# Reading a minibinder interface on 7-cyano-7-deazaguanine synthase

A glutamate stands out beside a largely hydrophobic patch on 7-cyano-7-deazaguanine synthase from Leptospira borgpetersenii serovar Hardjo-bovis, the target of this 69-residue minibinder. Every structure and outcome here comes from computational prediction, and none has been measured in a laboratory.

Target sequence: MNSRKDKNSKGKNSDTKRKKSSQENDKAVVLLSGGLDSTTCLYQALADGKKIQALSFDYGQKHKIELSYAKKITRQLGISHTIQKLKPELFLGSSLTQKSLRVPKNSLGKEEIPNTYVPGRNILFLSFAVCLAEGTGSNSIYIGVNAMDYSGYPDCRPEFIKTYETAIQLGTKKGNQGSPIKIVTPLQNLSKKEIVLLGNRLQVPFHLTFSCYDPKNRKACGKCDACLLRKKGFQETGVSEK

Starting binder: GKSFREEALEIAEEGIEQGKSASEILELLIEMAKRRAKSPKEFEAMALAAVYLTILAFFRYGGDFSLDN

Predicted structure:
Amino acid sequence: MNSRKDKNSKGKNSDTKRKKSSQENDKAVVLLSGGLDSTTCLYQALADGKKIQALSFDYGQKHKIELSYAKKITRQLGISHTIQKLKPELFLGSSLTQKSLRVPKNSLGKEEIPNTYVPGRNILFLSFAVCLAEGTGSNSIYIGVNAMDYSGYPDCRPEFIKTYETAIQLGTKKGNQGSPIKIVTPLQNLSKKEIVLLGNRLQVPFHLTFSCYDPKNRKACGKCDACLLRKKGFQETGVSEK
Amino acid sequence: GKSFREEALEIAEEGIEQGKSASEILELLIEMAKRRAKSPKEFEAMALAAVYLTILAFFRYGGDFSLDN
Repeated sequence: MNSRKDKNSKGKNSDTKRKKSSQENDKAVVLLSGGLDSTTCLYQALADGKKIQALSFDYGQKHKIELSYAKKITRQLGISHTIQKLKPELFLGSSLTQKSLRVPKNSLGKEEIPNTYVPGRNILFLSFAVCLAEGTGSNSIYIGVNAMDYSGYPDCRPEFIKTYETAIQLGTKKGNQGSPIKIVTPLQNLSKKEIVLLGNRLQVPFHLTFSCYDPKNRKACGKCDACLLRKKGFQETGVSEK
Repeated sequence: GKSFREEALEIAEEGIEQGKSASEILELLIEMAKRRAKSPKEFEAMALAAVYLTILAFFRYGGDFSLDN
């Protein structure tokens, strides 16, 4: 630009590159379902300065309304969005991880493997997210898990996240080189009220989020746990859903 | 020696070339984890890694990701 001469002598013309913080090229994968929590998590990643790769799943759910909400958000933001199609049988429970797991009986001479932990959808979602993160050079994965109010699986807990990070160290090229991808859970310890307050502060377009487990005529049913918790969160904060 | 990751990807690549399903490949990786793990906690982490490595292998070596026969 010819107007660079307006800048002082801080090396702008003779040094067109600025030294940048350690956050340069800091890419993240965000697991985006289209709900309030995952969308708030996306906006937190944006506020953290991340270059976002959004990841959603199409597994033949009865209504694909949540995906349409996720698509609207990513189009509005101009961010990359991968929709991974999964076969429905992956969610008939634990077929991928139902196999009995045994600890080898080594020098310790002890106990068998605990009853196989049946991984929920988060194990599959995280595994696909790690694949995408390695393929895009992303250093972190954002997932909107919430221990106080989770919509499905006990594998949202901090202990599980810690164990999964160890798996990343073992299973990824970056982890084997000492630079493992990080799992970021910004909503982990927040109540629904606190999530709404955070989303408001981050300017989440709440009208572009959808939180119903059993939609009717493409509208929230108003009666399921997700609807009730969402309603309570907005009522307690006075924040408008618009 | 090969790392857990390197051995897992070799097993998975061969299995995919042979037409094995993701479930069959995961079984092979779990058996390998049983041989390598030195504690129940290490085995748990290896089992989670095996899920990821099975998925990664299908992305790398082709084929539709499938758990059934």

That glutamate is target Glu134, which hydrogen-bonds to Tyr52 on the binder's third helix. Each variant applies one or more binder substitutions to the current lead, the best design so far.

## 1. Leu56→Lys

What happens when a leucine in the third helix becomes a lysine?

Prediction: Leu56→Lys is computed to be strongly favorable and gives a new lead. Leucine only grazes target Cys131, whereas lysine forms a salt bridge with target Glu134. Pairing opposite charges probably explains much of the gain, though binder Ser3 also picks up a hydrogen bond to target Asn176.

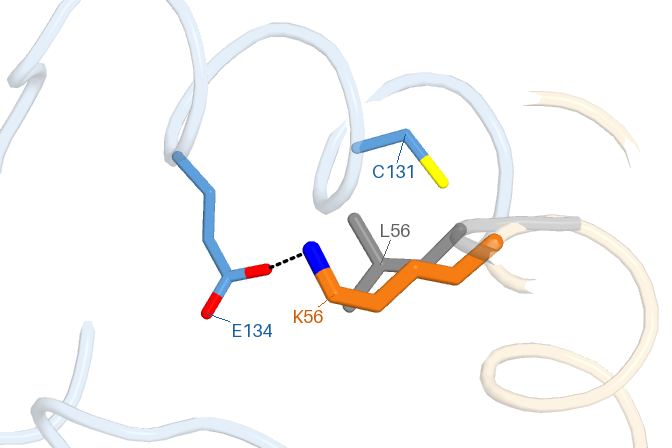
Leu56→Lys, with the old side chain in gray, the new one in orange, and target Cys131 and Glu134 in blue. Throughout, dashed lines are the polar contacts of just the one model drawn; the text counts only contacts that most of the models share.

## 2. Pro40→Lys/Val51→Ile/Lys56→Tyr/Phe59→Leu

How do these four substitutions along the third helix add up?

Prediction: Computed stability is about the same, so the current lead stays. Binder Tyr56 trades the salt bridge for packing against target Cys131. In a shifted pose, binder Lys40 meets target Pro104 and binder Ile51 reaches target Leu101, so gains may offset losses.

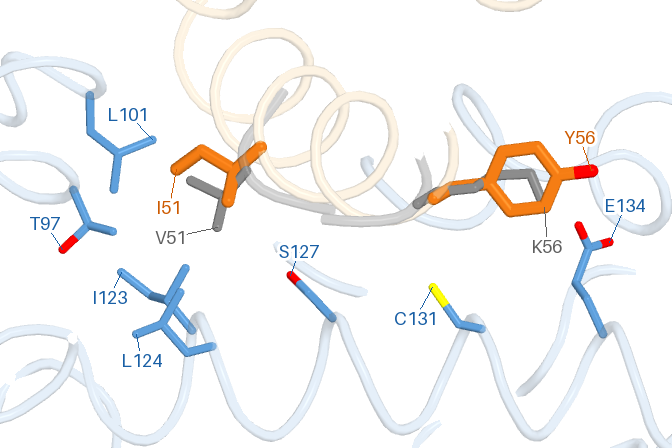
Val51→Ile/Lys56→Tyr, with target Leu101, Ile123, Cys131 and Glu134.

## 3. Ser3→Thr/Glu27→Asp/Pro40→Lys/Val51→Ile

What if the substitutions at 40 and 51 have different partners?

Prediction: This set is predicted to stabilize the complex, and all four carry forward. The pose shifts, and on the binder's second helix the shorter Asp27 exchanges a salt bridge to target Lys99 for hydrogen bonds to target Ser94 and Ser95. Binder Ile51, one carbon larger than valine, adds target Phe91 and Pro119 to its contact with Ile123. Binder Lys40 reaches target Glu111 and Pro114, while binder Thr3 keeps the bond to target Asn176. No single substitution can claim the credit.

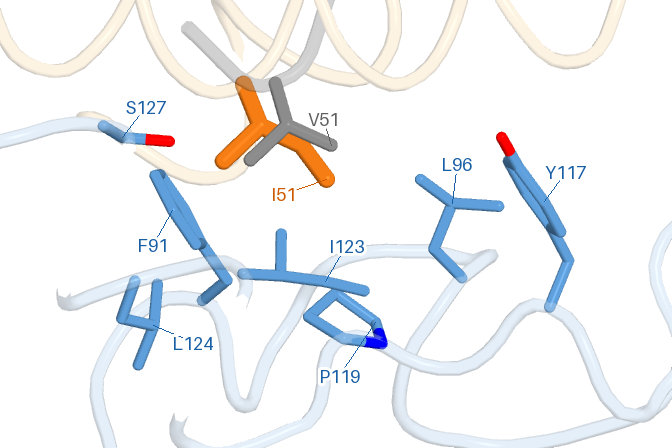
Val51→Ile, with target Phe91, Leu96, Pro119 and Ile123.

## 4. Tyr61→Trp

Does a larger ring suit the end of the third helix?

Prediction: Tyr61→Trp is computed to be slightly favorable and joins the current lead. Tyrosine rests against target Gln84, Phe128, Cys131 and Leu132, yet tryptophan makes no lasting contact, so local packing does not explain the result. Elsewhere, binder Ser23 gains a hydrogen bond to the backbone of target Ser94.

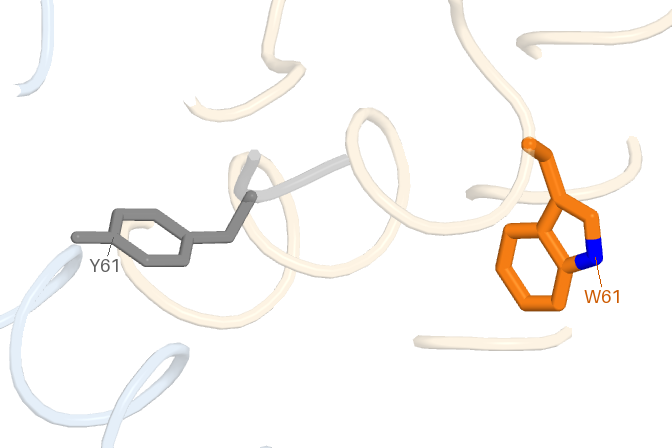
Tyr61→Trp, with the old binder overlaid on the new pose and no target residue near enough to draw.

## 5. Lys40→Pro

What does restoring proline early in the third helix do?

Prediction: Lys40→Pro is computed to be roughly neutral, and lysine stays. Both side chains touch target Pro114, and proline adds target Ile113. This suggests that lysine's charge matters little here.

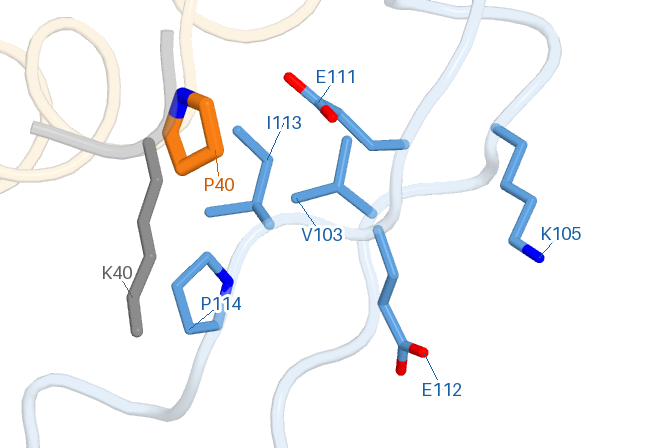
Lys40→Pro, with target Glu111, Ile113 and Pro114.

## 6. Ala45→Asp

How does an acid fare at this third-helix position?

Prediction: Ala45→Asp is predicted to destabilize the complex greatly and is dropped. Contact moves from target Thr166 to Ala167, and binder Leu48 loses target Ile123. A carboxylate pressed against the target helix may shed water without finding a compensating partner.

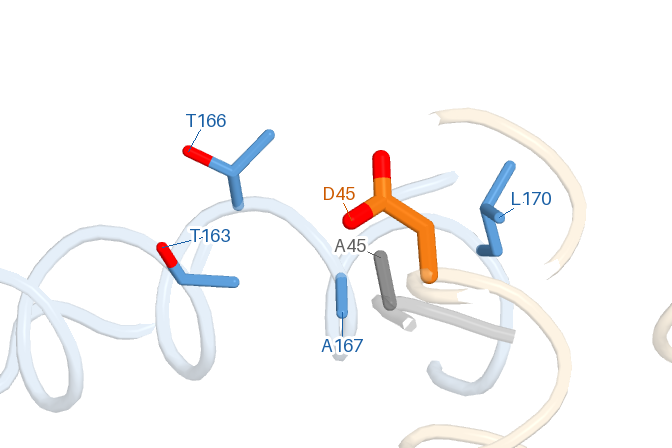
Ala45→Asp, with target Thr163, Thr166, Ala167 and Leu170.

## 7. Asp68→Asn

What follows from removing a charge in the binder's tail?

Prediction: The computed effect of Asp68→Asn is unfavorable, so aspartate remains. Aspartate only skims target residues 82 to 84, while asparagine hydrogen-bonds to the backbone of target Lys85 and Lys87. However, binder Ser23, Lys40 and Phe65 each lose an existing contact, which may outweigh the new bonds.

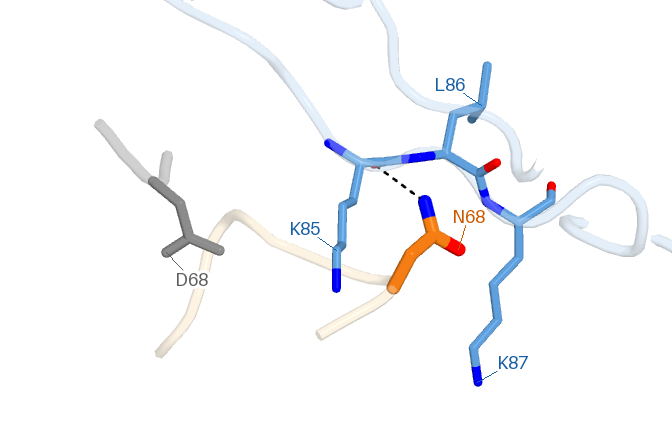
Asp68→Asn, with the old binder overlaid on the new pose beside target Lys85, Leu86 and Lys87.

## 8. Phe4→Leu

Can leucine stand in for phenylalanine in the first helix?

Prediction: Phe4→Leu is computed to be highly unfavorable and is discarded. Phenylalanine merely brushes target Leu170, yet the variant cannot be placed reliably on the target. The contacts do not explain this; perhaps the ring supports the binder's own fold.

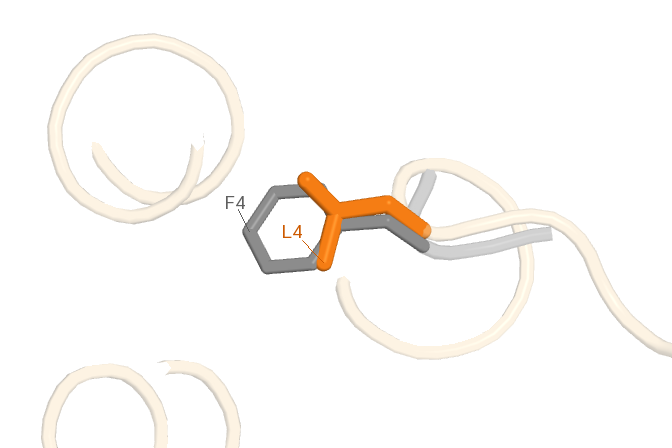
Phe4→Leu, with the old binder overlaid on the new pose and no target residue within drawing range.

## 9. Asp27→Glu/Phe43→Tyr/Phe59→Met/Asp68→Asn

What do four fairly conservative substitutions do together?

Prediction: They are predicted to destabilize the complex, and none is kept. The binder shifts, and its Glu27 loses the bonds to target Ser94 and Ser95. Binder Met59 still covers target Phe128 and Cys131, while binder Tyr43 and Asn68 find no consistent partner. The lost bonds are a plausible cause, but Asp68→Asn is also unfavorable alone.

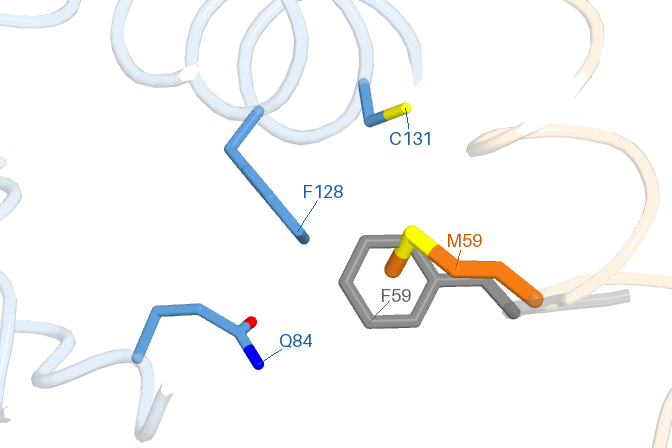
Phe59→Met, with target Gln84, Phe128 and Cys131.

## 10. Arg5→Trp/Lys34→Trp/Lys40→Tyr/Leu48→Tyr

How does the interface respond to new aromatic rings on all three helices?

Prediction: The combination is computed to be unfavorable, leaving the current lead in place. Binder Trp5 keeps arginine's partners, binder Trp34 and Tyr40 engage the loop around target Pro114, and binder Tyr48 adds target Pro119. The pose shifts, however, and binder Ala22 and Ser23 lose contacts with target Phe91, Gly93 and Ser94. The added bulk may displace the second helix.

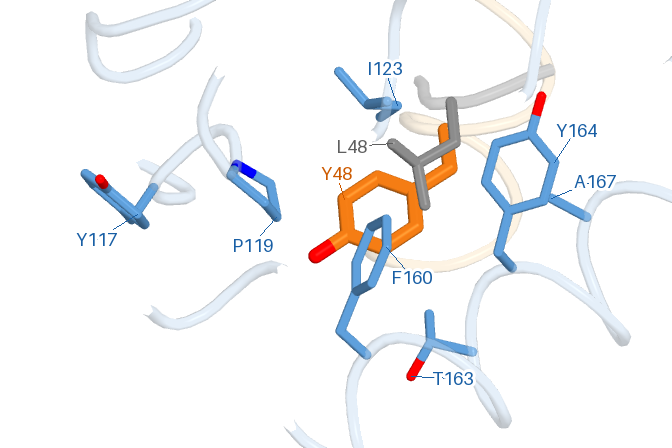
Leu48→Tyr, with target Pro119, Ile123, Phe160 and Tyr164.

## 11. Ala45→Ile

What about a larger hydrophobic side chain at position 45?

Prediction: Ala45→Ile is predicted to destabilize the complex, so alanine stays. Isoleucine touches target Ala167 as well as Thr166, but binder Arg5, Ser23 and Lys40 lose contacts. Since aspartate fares worse still, the position seems to have little room and even less tolerance for negative charge.

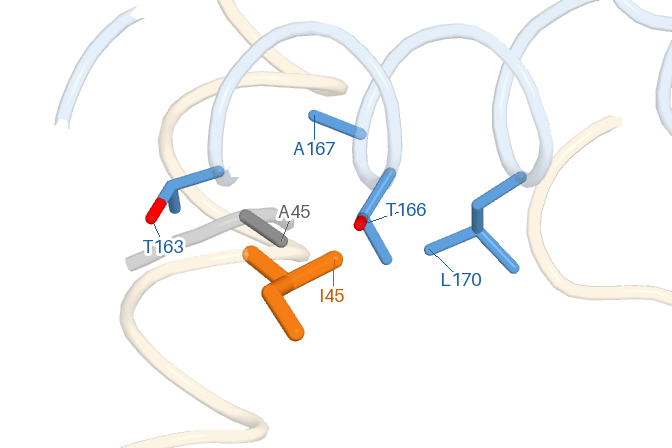
Ala45→Ile, with target Thr163, Thr166, Ala167 and Leu170.

## 12. Phe59→Leu

Does position 59 on the third helix need a ring?

Prediction: Phe59→Leu leaves predicted stability essentially unchanged and is not adopted. Both side chains lie against target Phe128 and Cys131, suggesting that an aliphatic surface is enough.

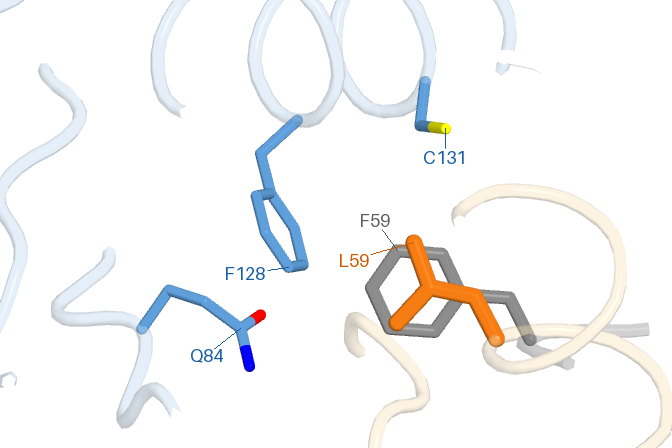
Phe59→Leu, with target Gln84, Phe128 and Cys131.

## 13. Ile55→Val

What happens when the side chain one turn earlier loses a carbon?

Prediction: Ile55→Val is computed to be about neutral, and the current lead stands. Valine keeps target Phe91 and Phe128 and adds Ser127, so either branched side chain appears to fit.

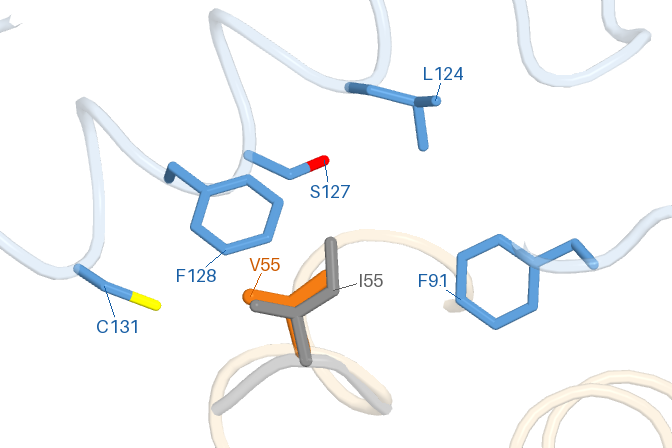
Ile55→Val, with target Phe91, Ser127 and Phe128.

## 14. Leu48→Ile/Thr54→Leu/Lys56→Leu/Ser66→Glu

How do three third-helix substitutions combine with one in the tail?

Prediction: A large destabilization is predicted, and the set is dropped. In the current lead, Leu48 nestles among target Ile123, Phe160, Thr163 and Tyr164. Binder Thr54 meets target Phe91, binder Lys56 pairs with target Glu134, and binder Ser66 grazes target Gln84. The variant has no dependable modelled placement, so the damage cannot be traced to one substitution.

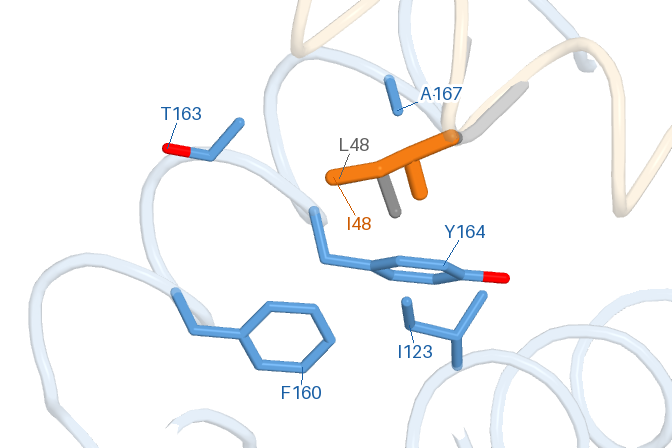
Leu48→Ile, with target Ile123, Phe160, Thr163 and Tyr164.

## 15. Ser23→Asp

How does aspartate compare with serine early in the second helix?

Prediction: Ser23→Asp is computed to be unfavorable, and serine is retained. Serine sits against target Gly93 and bonds to the backbone of target Ser94. Aspartate bonds to target Ser95 instead, the pose shifts, and binder Ala22 and Leu26 lose target Phe91. A small, neutral hydroxyl probably fits this loop better.

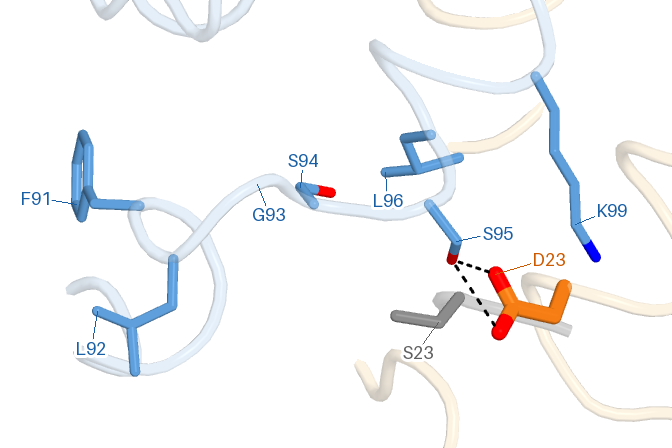
Ser23→Asp, with target Phe91, Gly93, Ser94 and Ser95.

## What this target wants from a binder

The best design is variant 4, carrying Ser3→Thr/Glu27→Asp/Pro40→Lys/Val51→Ile/Leu56→Lys/Tyr61→Trp. Its interface is confidently modelled and computed to be far more favorable than the starting one.

Final binder: GKTFREEALEIAEEGIEQGKSASEILDLLIEMAKRRAKSKKEFEAMALAAIYLTIKAFFRWGGDFSLDN

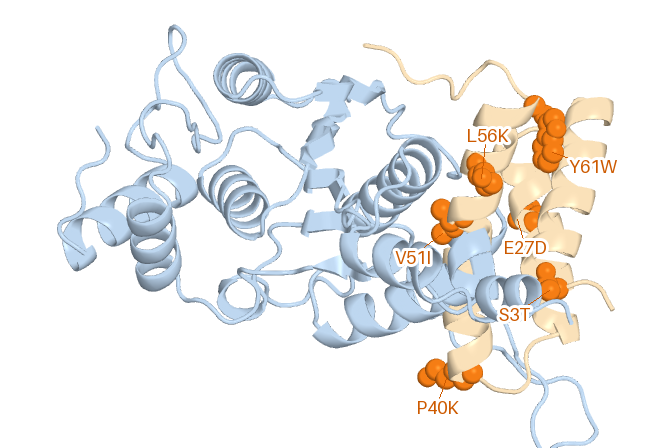
The final complex, with the target in pale blue, the binder in pale orange and the substituted side chains as orange spheres.

The predictions favor a hydrophobic face on the binder's third helix, where Leu48, Ile51, Ile55 and Phe59 cover the patch around target Phe91, Ile123, Phe128 and Tyr164. Valine at 55 or leucine at 59 is tolerated. Beside that patch, binder Tyr52 and Lys56 offer target Glu134 a hydrogen bond and a positive charge. On the second helix, short polar side chains at 23 and 27 suit the target's Ser94 region.

They also favor keeping alanine at binder position 45 and phenylalanine at 4, and avoiding aspartate at 23, asparagine at 68 and the simultaneous addition of several bulky rings. A new contact needs to be weighed against whatever it displaces elsewhere in the modelled interface.